Side-chain swaps in a minibinder against sarcolemmal membrane-associated protein

The target is sarcolemmal membrane-associated protein, with this sequence: MPSALAIFTCRPNSHPFQERHVYLDEPVKIGRSVARCRPAQNNATFDCKVLSRNHALVWFDHKTGKFYLQDTKSSNGTFINSQRLSRGSEESPPCEIMSGDIIQFGVDVTENTRKVTHGCIVSTIKLFLPDGMEARLRSDVIHAPLPSPVDKVAANTPSMYSQELFQLSQYLQVGFHYAGSSSSAFHWHHQPFCACFGVSFNRCGFS

The starting minibinder is: MSKEEALSDKGLRMVERILAKVVGAERVALKLYQGQVIVYLYDGDDEHIVLLEQLGLPRQLKDQIRRYMKMRSEYQAAQ

The predicted pose of the binder on its target:
């Protein structure tokens, strides 16, 4: 059964993972492991807390003969060669990937319970067509040298909504007032949210 | 809740509880580190770690949460 293949190789600055050999008979979900879905050699499930459960989708398109990666509303982001695909919690368009690309899922998050860094996934991806030949390299198309990623990237956020925002904002207003905020700051909180947007936050899918 | 309690641990638990409802998580924990607010989202044993700036919340609300966490940190350090 000839299938396209994606090989995810762990880069030195990545949260550690065993190399993955993922066949693309169908689109494959990339995301954080849960208790009932564990990392395996043949999937793109990672034991990595900075990934969303439904982080990204990778597939081979038989019509175009090309490989695509799409961020599926991840919180911390997806990057191809250090270029972020979409804003936080927004789906990206399908983006072509080429063999040898450096793919990053998530960003490192450092917390001060003593220098703990929750590392993200950084992978070199190799892509093989259904006939077994390696897919085209990006360097074969572009002669300019590609910069190596030195650091990982952070990004913006998008969404607005609803009644729980009103409650939270009122509570924070008390905190500002108590902490001795200037009286000017107190006055602007007098009209808390008649202008609040009617957009609901999506409760599921992006843990 | 009283004025002083808003910046206490009790006040933080209330903020976390409200935020959990807003983002649809069973439980939320907030920590401040080097000017960044880290959001821990829990559903059972599942832990997801997000930077506040990445969360899909209105900018004004994120600014308010950051200010709250900074004020709380300064208040706690002064105790």
């Amino acid at each position: 059964m000839p299938s396209a293949l994606a090989i995810f190789t762990c880069r030195p600055n990545s949260h550690p993972f065993q190399e993955r050999h993922v066949y693309l008979d169908e689109p494959v979900k990339i995301g954080r492991s849960v208790a009932r879905c564990r990392p395996a050699q043949n999937n793109a499930t990672f034991d990595c807390k900075v990934l969303s459960r439904n982080h990204a989708l990778v597939w081979f398109d038989h019509k175009t003969g090309k490989f695509y990666l799409q961020d599926t509303k991840s919180s911390n982001g997806t990057f191809i060669n250090s270029q972020r695909l979409s804003r936080g919690s927004e789906e990206s368009p399908p983006c072509e990937i080429m063999s040898g690309d450096i793919i990053q899922f998530g960003v490192d998050v450092t917390e001060n319970t003593r220098k703990v860094t929750h590392g993200c996934i950084v992978s070199t991806i190799k892509l093989f067509l259904p006939d077994g030949m390696e897919a085209r390299l990006r360097s074969d198309v572009i002669h300019a040298p590609l910069p190596s990623p030195v650091d990982k990237v952070a990004a913006n956020t998008p969404s607005m909504y609803s009644q729980e925002l009103f409650q939270l904002s009122q509570y924070l207003q008390v905190g500002f007032h108590y902490a001795g905020s200037s009286s000017s700051a107190f006055h602007w909180h007098h009209q808390p949210f008649c202008a609040c947007f009617g957009v609901s936050f999506n409760r599921c899918g992006f843990s | 809740m009283s004025k002083e309690e808003a910046l206490s641990d009790k006040g933080l638990r209330m903020v976390e509880r409200i935020l959990a409802k807003v983002v649809g998580a069973e439980r939320v924990a907030l920590k401040l580190y080097q000017g960044q607010v880290i959001v821990y989202l829990y559903d059972g044993d599942d832990e997801h770690i997000v930077l506040l700036e990445q969360l899909g919340l209105p900018r004004q609300l994120k600014d308010q949460i950051r200010r709250y966490m900074k004020m709380r940190s300064e208040y706690q350090a002064a105790q």

All structures and binding effects described here come from computation rather than experiment.

Does Ile18→Met improve binding, or is it a liability? It is predicted to improve binding. In the binder's second helix, methionine lies against target Gln167, Leu168 and Tyr171, just as isoleucine does. The pose shifts, however: binder Leu19 now reaches target Leu168, while target Asn76 gains a contact with binder Gln54 and a hydrogen bond to the backbone of binder Leu51. The flexible, unbranched side chain may let the binder settle more comfortably. This variant becomes the current lead.

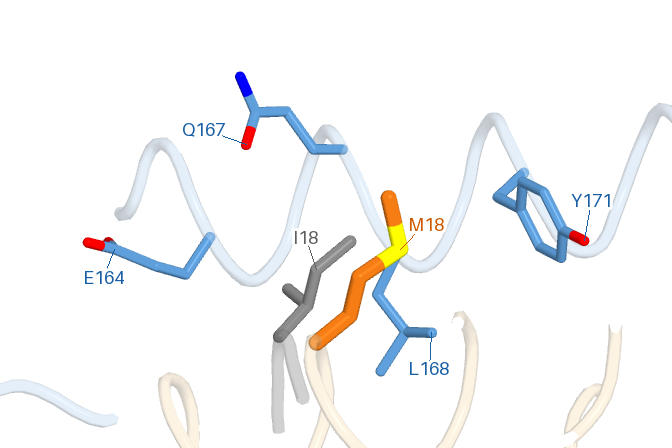
Ile18→Met beside target Glu164, Gln167, Leu168 and Tyr171, with the old side chain in gray, the new one in orange and target residues in blue. Here and below, any dashes link polar atoms that lie close in one sampled model; a bond that most other predictions lack is treated as absent in the text.

Does Arg67→Met hurt binding? No, predicted binding is essentially unchanged. Both side chains rest against target Phe176 from the binder's third helix, which suggests that arginine contributes its hydrocarbon stem here more than its charge. The current lead keeps Arg67.

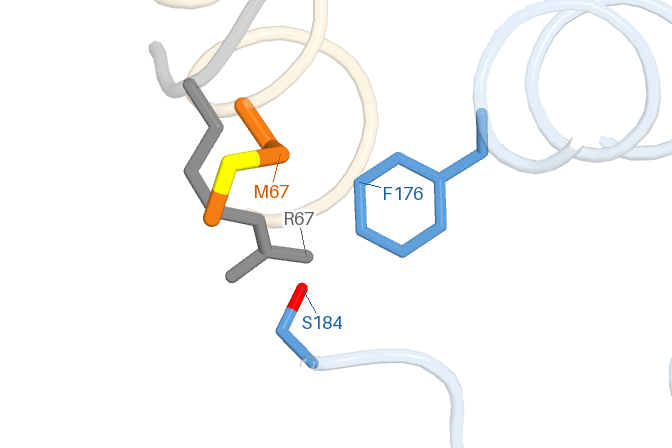
Arg67→Met, shown with target Phe176 and Ser184.

What is the expected outcome of Val22→Lys? Probably unchanged binding. Valine, in the binder's second helix, touches target Glu164, Leu165 and Leu168. With lysine the pose shifts, the new side chain only grazes target Phe193, and binder Leu19 parts from target Leu168. The contacts do not explain why these losses cost so little. The swap is not kept.

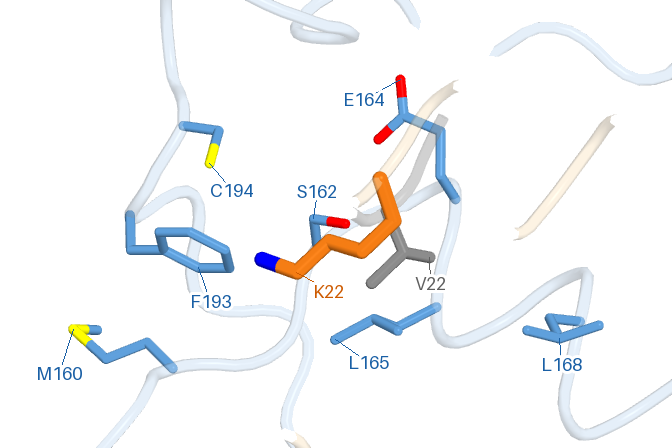
Val22→Lys among target residues including Glu164, Leu165, Leu168 and Phe193.

Were the binder to carry Leu51→Phe, how would it fare? Likely far worse than the current lead. This leucine, on the binder's third strand, nestles against target Val107 and Val109 while its backbone hydrogen-bonds to target Asn76. The variant cannot be placed reliably on the target, so its contacts are unknown, but a rigid aromatic ring may be too bulky for the site. Leucine stays.

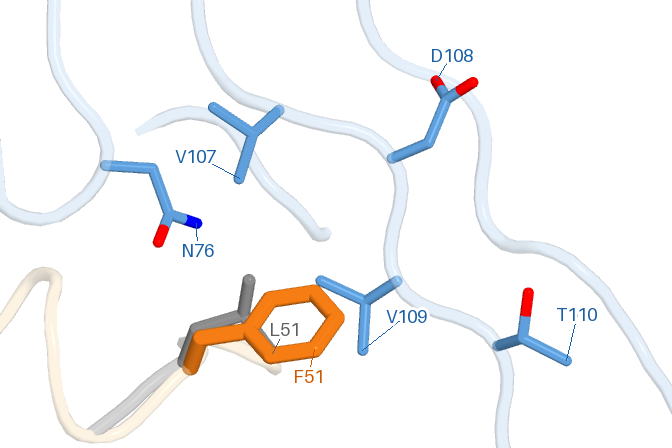
Leu51→Phe laid onto the earlier design's pose, near target Asn76, Val107 and Val109.

Is Gly56→Leu a swap I'd regret ordering? Probably, since predicted binding gets worse. The backbone of this binder loop glycine hydrogen-bonds to target Ser89, whereas leucine merely leans on that serine. Binder Leu51 and Gln54 also lose their links to target Asn76, and binder Met18 loses touch with target Gln167. A side chain here seems to disturb the fit well beyond the loop, and the swap is dropped.

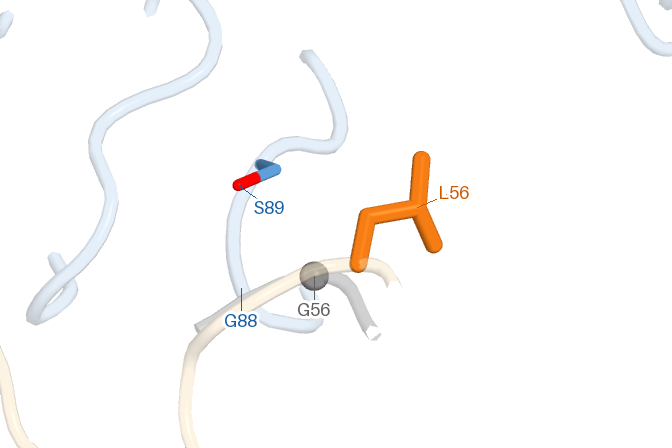
Gly56→Leu next to target Gly88 and Ser89.

Does Arg67→Ala raise, lower or preserve binding? It is predicted to preserve it. Even alanine's methyl group keeps the third helix in contact with target Phe176. Together with the methionine round, this suggests that neither length nor charge matters much at this position. The current lead stays as it is.

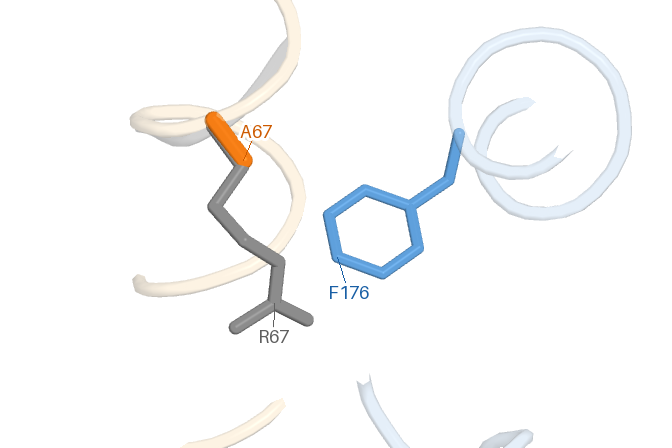
Arg67→Ala next to target Phe176.

Is Gly56→Asn an improvement or a liability? It is a predicted liability. The pose shifts, and asparagine touches target Ser89 and Phe206, but the backbone hydrogen bond to Ser89 is gone again. Since a polar and a greasy replacement both do worse, the binder's loop probably depends on glycine's small size or backbone freedom. Gly56 remains.

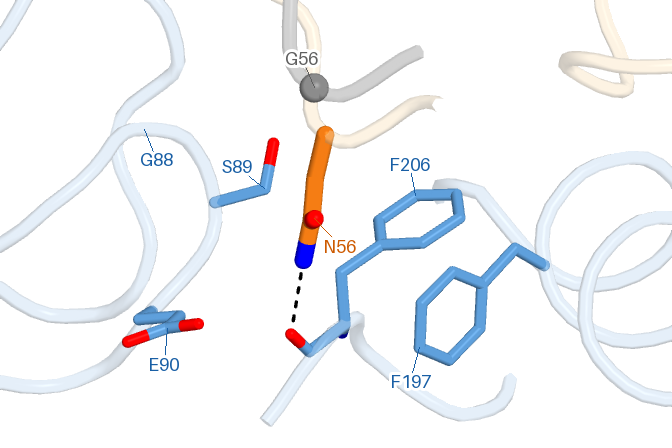
Gly56→Asn, shown with target Gly88, Ser89, Glu90, Phe197 and Phe206.

Does Asp43→Ser hurt binding? Yes, the predicted loss is large. Aspartate, on the binder's second strand, forms a salt bridge with target Arg53. The serine variant yields no trustworthy pose, so its contacts cannot be read, but a short, neutral side chain cannot supply that charge pairing, which plausibly accounts for the drop. The current lead keeps Asp43.

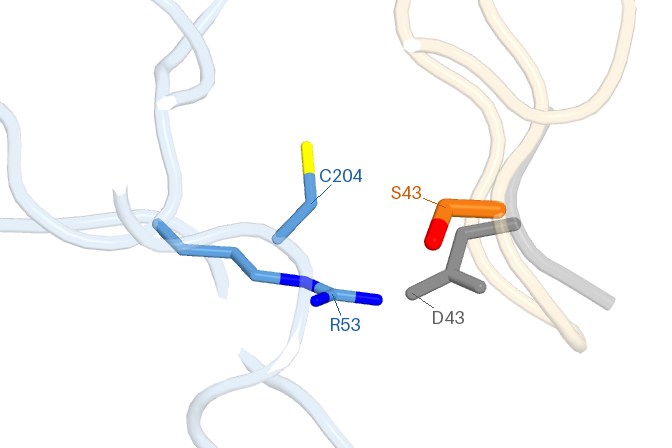
Asp43→Ser laid onto the earlier design's pose, with target Arg53 and Cys204.

What outcome should we expect from His48→Glu? Probably much stronger binding. Histidine, on the binder's third strand, hydrogen-bonds to target Arg32 and to the backbone of target Lys49 and Leu51. Glutamate instead makes a salt bridge with Arg32 and hydrogen-bonds to target Ser52 and Ser75, while still touching target Leu51. Backbone hydrogen bonds also appear from binder Gln54 to target Arg84 and from binder Gly56 to target Gly88. A carboxylate seems well matched to a site offering a positive charge and serine hydroxyls. Glu48 joins Met18 in the current lead.

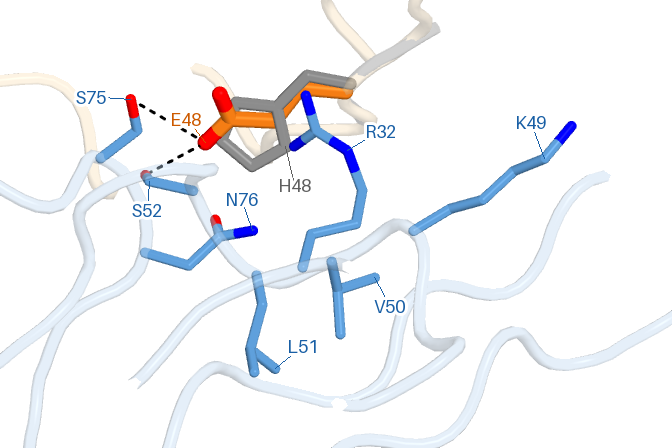
His48→Glu among target residues including Arg32, Lys49, Leu51, Ser52 and Ser75.

Were the binder to carry Glu48→Lys, how would it compare with the current lead? It would likely bind far worse. Lysine keeps a hydrogen bond to target Ser75, but puts a positive charge beside target Arg32 in place of the salt bridge. The pairing of binder Asp43 with target Arg53 disappears too, as does the backbone bond between binder Gly56 and target Gly88. With glutamate ahead of histidine and lysine far behind glutamate, charge looks decisive here. Glu48 stays.

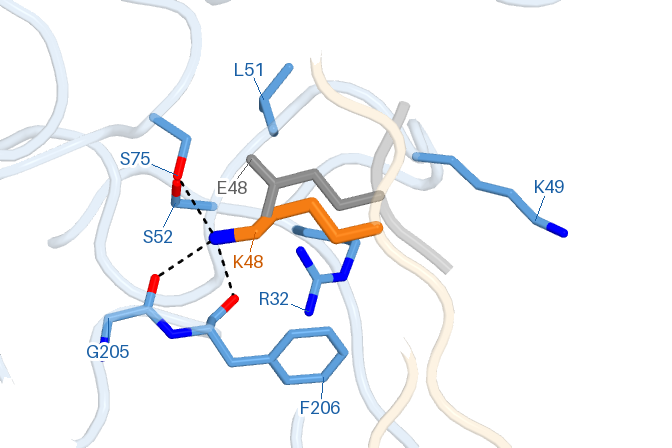
Glu48→Lys among target residues including Arg32, Ser52 and Ser75.

Would I regret ordering Glu47→Trp? Probably, as modelled binding gets much worse. This glutamate on the binder's third strand forms a salt bridge with target Lys49. Tryptophan lies against target Lys49 and His118 instead, and the backbone bond from binder Gly56 to target Gly88 is lost. The added surface apparently cannot make up for the charge pair, and the swap is left behind.

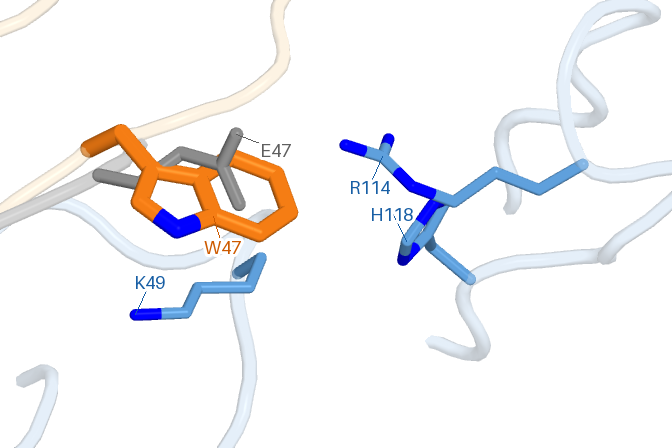
Glu47→Trp, shown with target Lys49, Arg114 and His118.

Does Leu51→Lys raise, lower or preserve binding? It is predicted to lower it. Lysine retains the binder's backbone hydrogen bond to target Asn76 and the contacts with target Val107 and Val109, and adds a hydrogen bond to the backbone of target Asp108. Binder Ile38, however, loses contact with target Glu111. Holding a charge against valines may cost more than the new bond returns. With the larger drop for phenylalanine, this suggests a preference for a medium-sized aliphatic side chain, and leucine is retained.

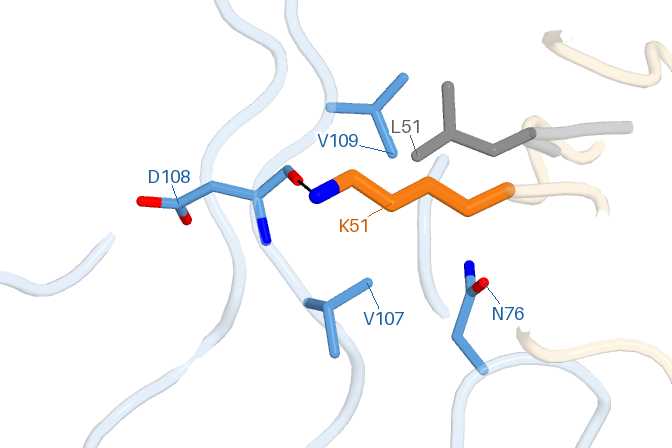
Leu51→Lys beside target Asn76, Val107, Asp108 and Val109.

Does Pro58→Arg improve binding, or is it a liability? Neither; it is predicted to be neutral. Proline, in a binder loop, touches target Leu165, while arginine finds no lasting partner. Elsewhere, binder Tyr33 gains a hydrogen bond to the backbone of target Asn112, and binder Leu61 leaves target Ser169. These small changes may offset one another. The current lead keeps Pro58.

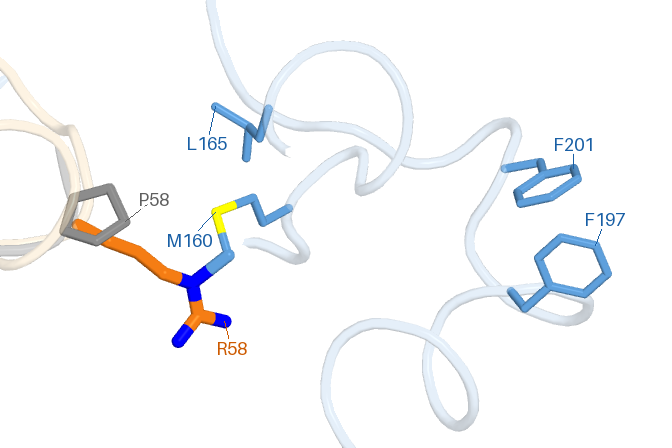
Pro58→Arg, shown with target Met160, Leu165, Phe197 and Phe201.

Does Leu7→Met hurt binding? No, computed binding is about the same. Neither side chain at this position in the binder's first helix makes sustained contact with the target, so a conservative swap presumably has little to alter. It is not carried forward.

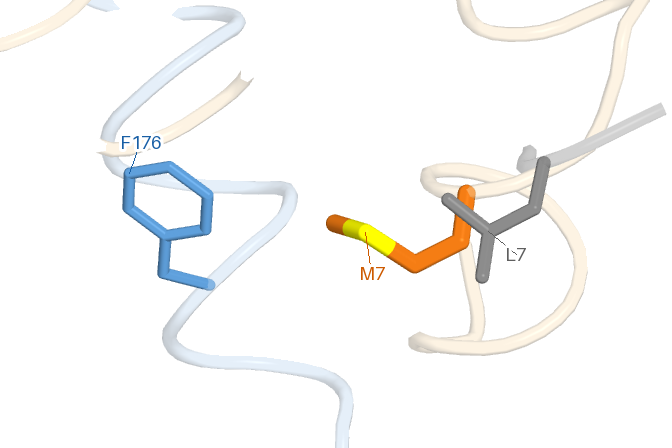
Leu7→Met, shown with target Phe176.

What is the expected outcome of Ala6→Phe? Probably improved binding. Alanine, in the binder's first helix, only brushes target Gly175. Phenylalanine spreads across Tyr171, Leu172, Gly175, Phe176 and Ala179 on the target's helix. A glycine leaves a hollow among larger neighbours on a helix face, and the ring plausibly fills it and buries nonpolar surface. Phe6 enters the current lead alongside Met18 and Glu48.

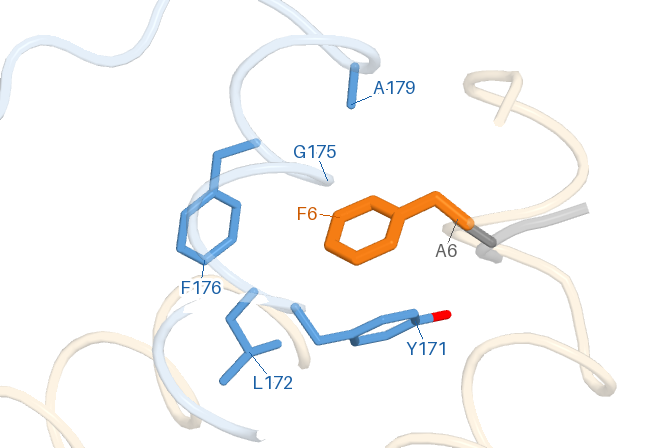
Ala6→Phe beside target Tyr171, Leu172, Gly175, Phe176 and Ala179.

How would the binder fare with Tyr33→Gln? Likely on par with the current lead. Tyrosine, on the binder's first strand, lies along the target loop from Thr110 to Thr113 and hydrogen-bonds to the backbone of Asn112. Glutamine covers less of that loop but bonds to the backbone of both Thr110 and Asn112. Meanwhile binder Gln60 picks up target Trp188, and binder Phe6 loses target Ala179. The trade appears roughly even, and Tyr33 stays.

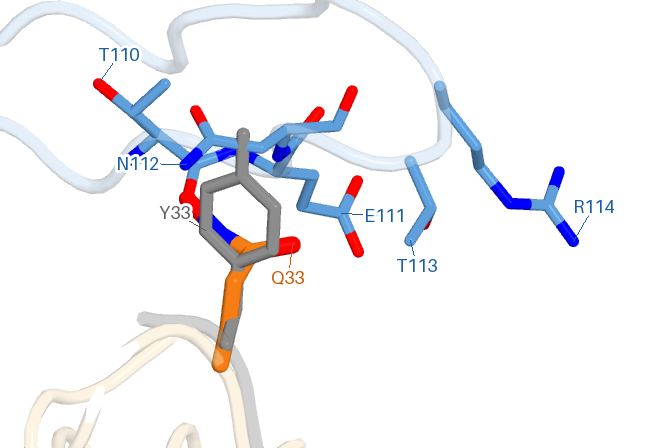
Tyr33→Gln beside target Thr110, Glu111, Asn112, Thr113 and Arg114.

Is Pro58→Asn something I'd regret ordering? Not really; predicted binding is unchanged. Asparagine only skims target Leu165, where the binder's proline sits against it. As arginine is tolerated too, this loop contact probably contributes little. The swap is not adopted.

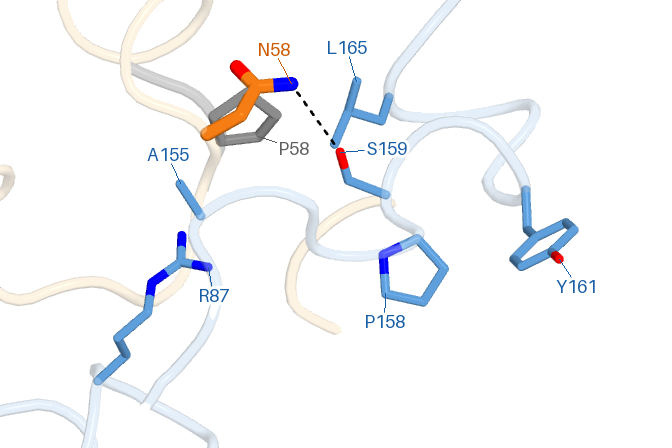
Pro58→Asn, shown with target residues including Pro158, Ser159, Tyr161 and Leu165.

The best design overall carries Ala6→Phe + Ile18→Met + His48→Glu. It is predicted to bind far better than the starting design, and its interface is modelled with confidence.

Its sequence is: MSKEEFLSDKGLRMVERMLAKVVGAERVALKLYQGQVIVYLYDGDDEEIVLLEQLGLPRQLKDQIRRYMKMRSEYQAAQ

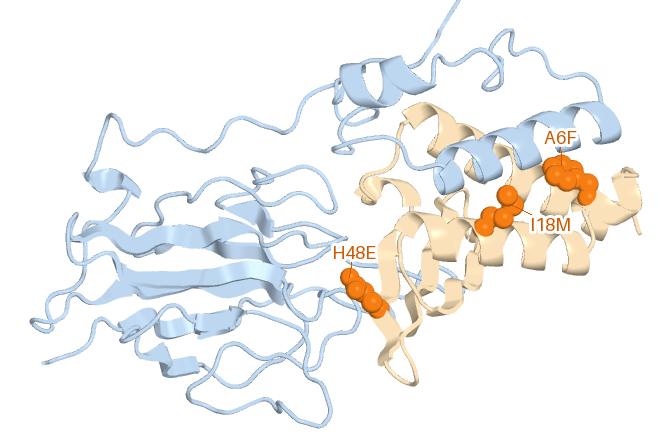
The whole final complex, with the target in pale blue, the binder in pale orange and the side chains that differ from the start as orange spheres.

What does this target want from a binder? The predictions favor acidic side chains facing its basic loop residues: binder Asp43 with target Arg53, binder Glu47 with target Lys49, and binder Glu48 with target Arg32 and the nearby serines. They also favor leucine at binder position 51, against target Val107 and Val109, and glycine at binder position 56, where the backbone approaches target Gly88 and Ser89.

Along the target's helix, the predictions favor well-fitted nonpolar side chains: phenylalanine at binder position 6 over target Gly175, and methionine at binder position 18 against target Leu168 and Tyr171. Binder positions 7, 22, 33, 58 and 67 tolerate the swaps tried without benefiting from them. The binder changes to avoid, going by these predictions, are removing the acid at 43 or 47, placing a positive charge at 48, putting an aromatic ring or a lysine at 51, and adding a side chain at 56.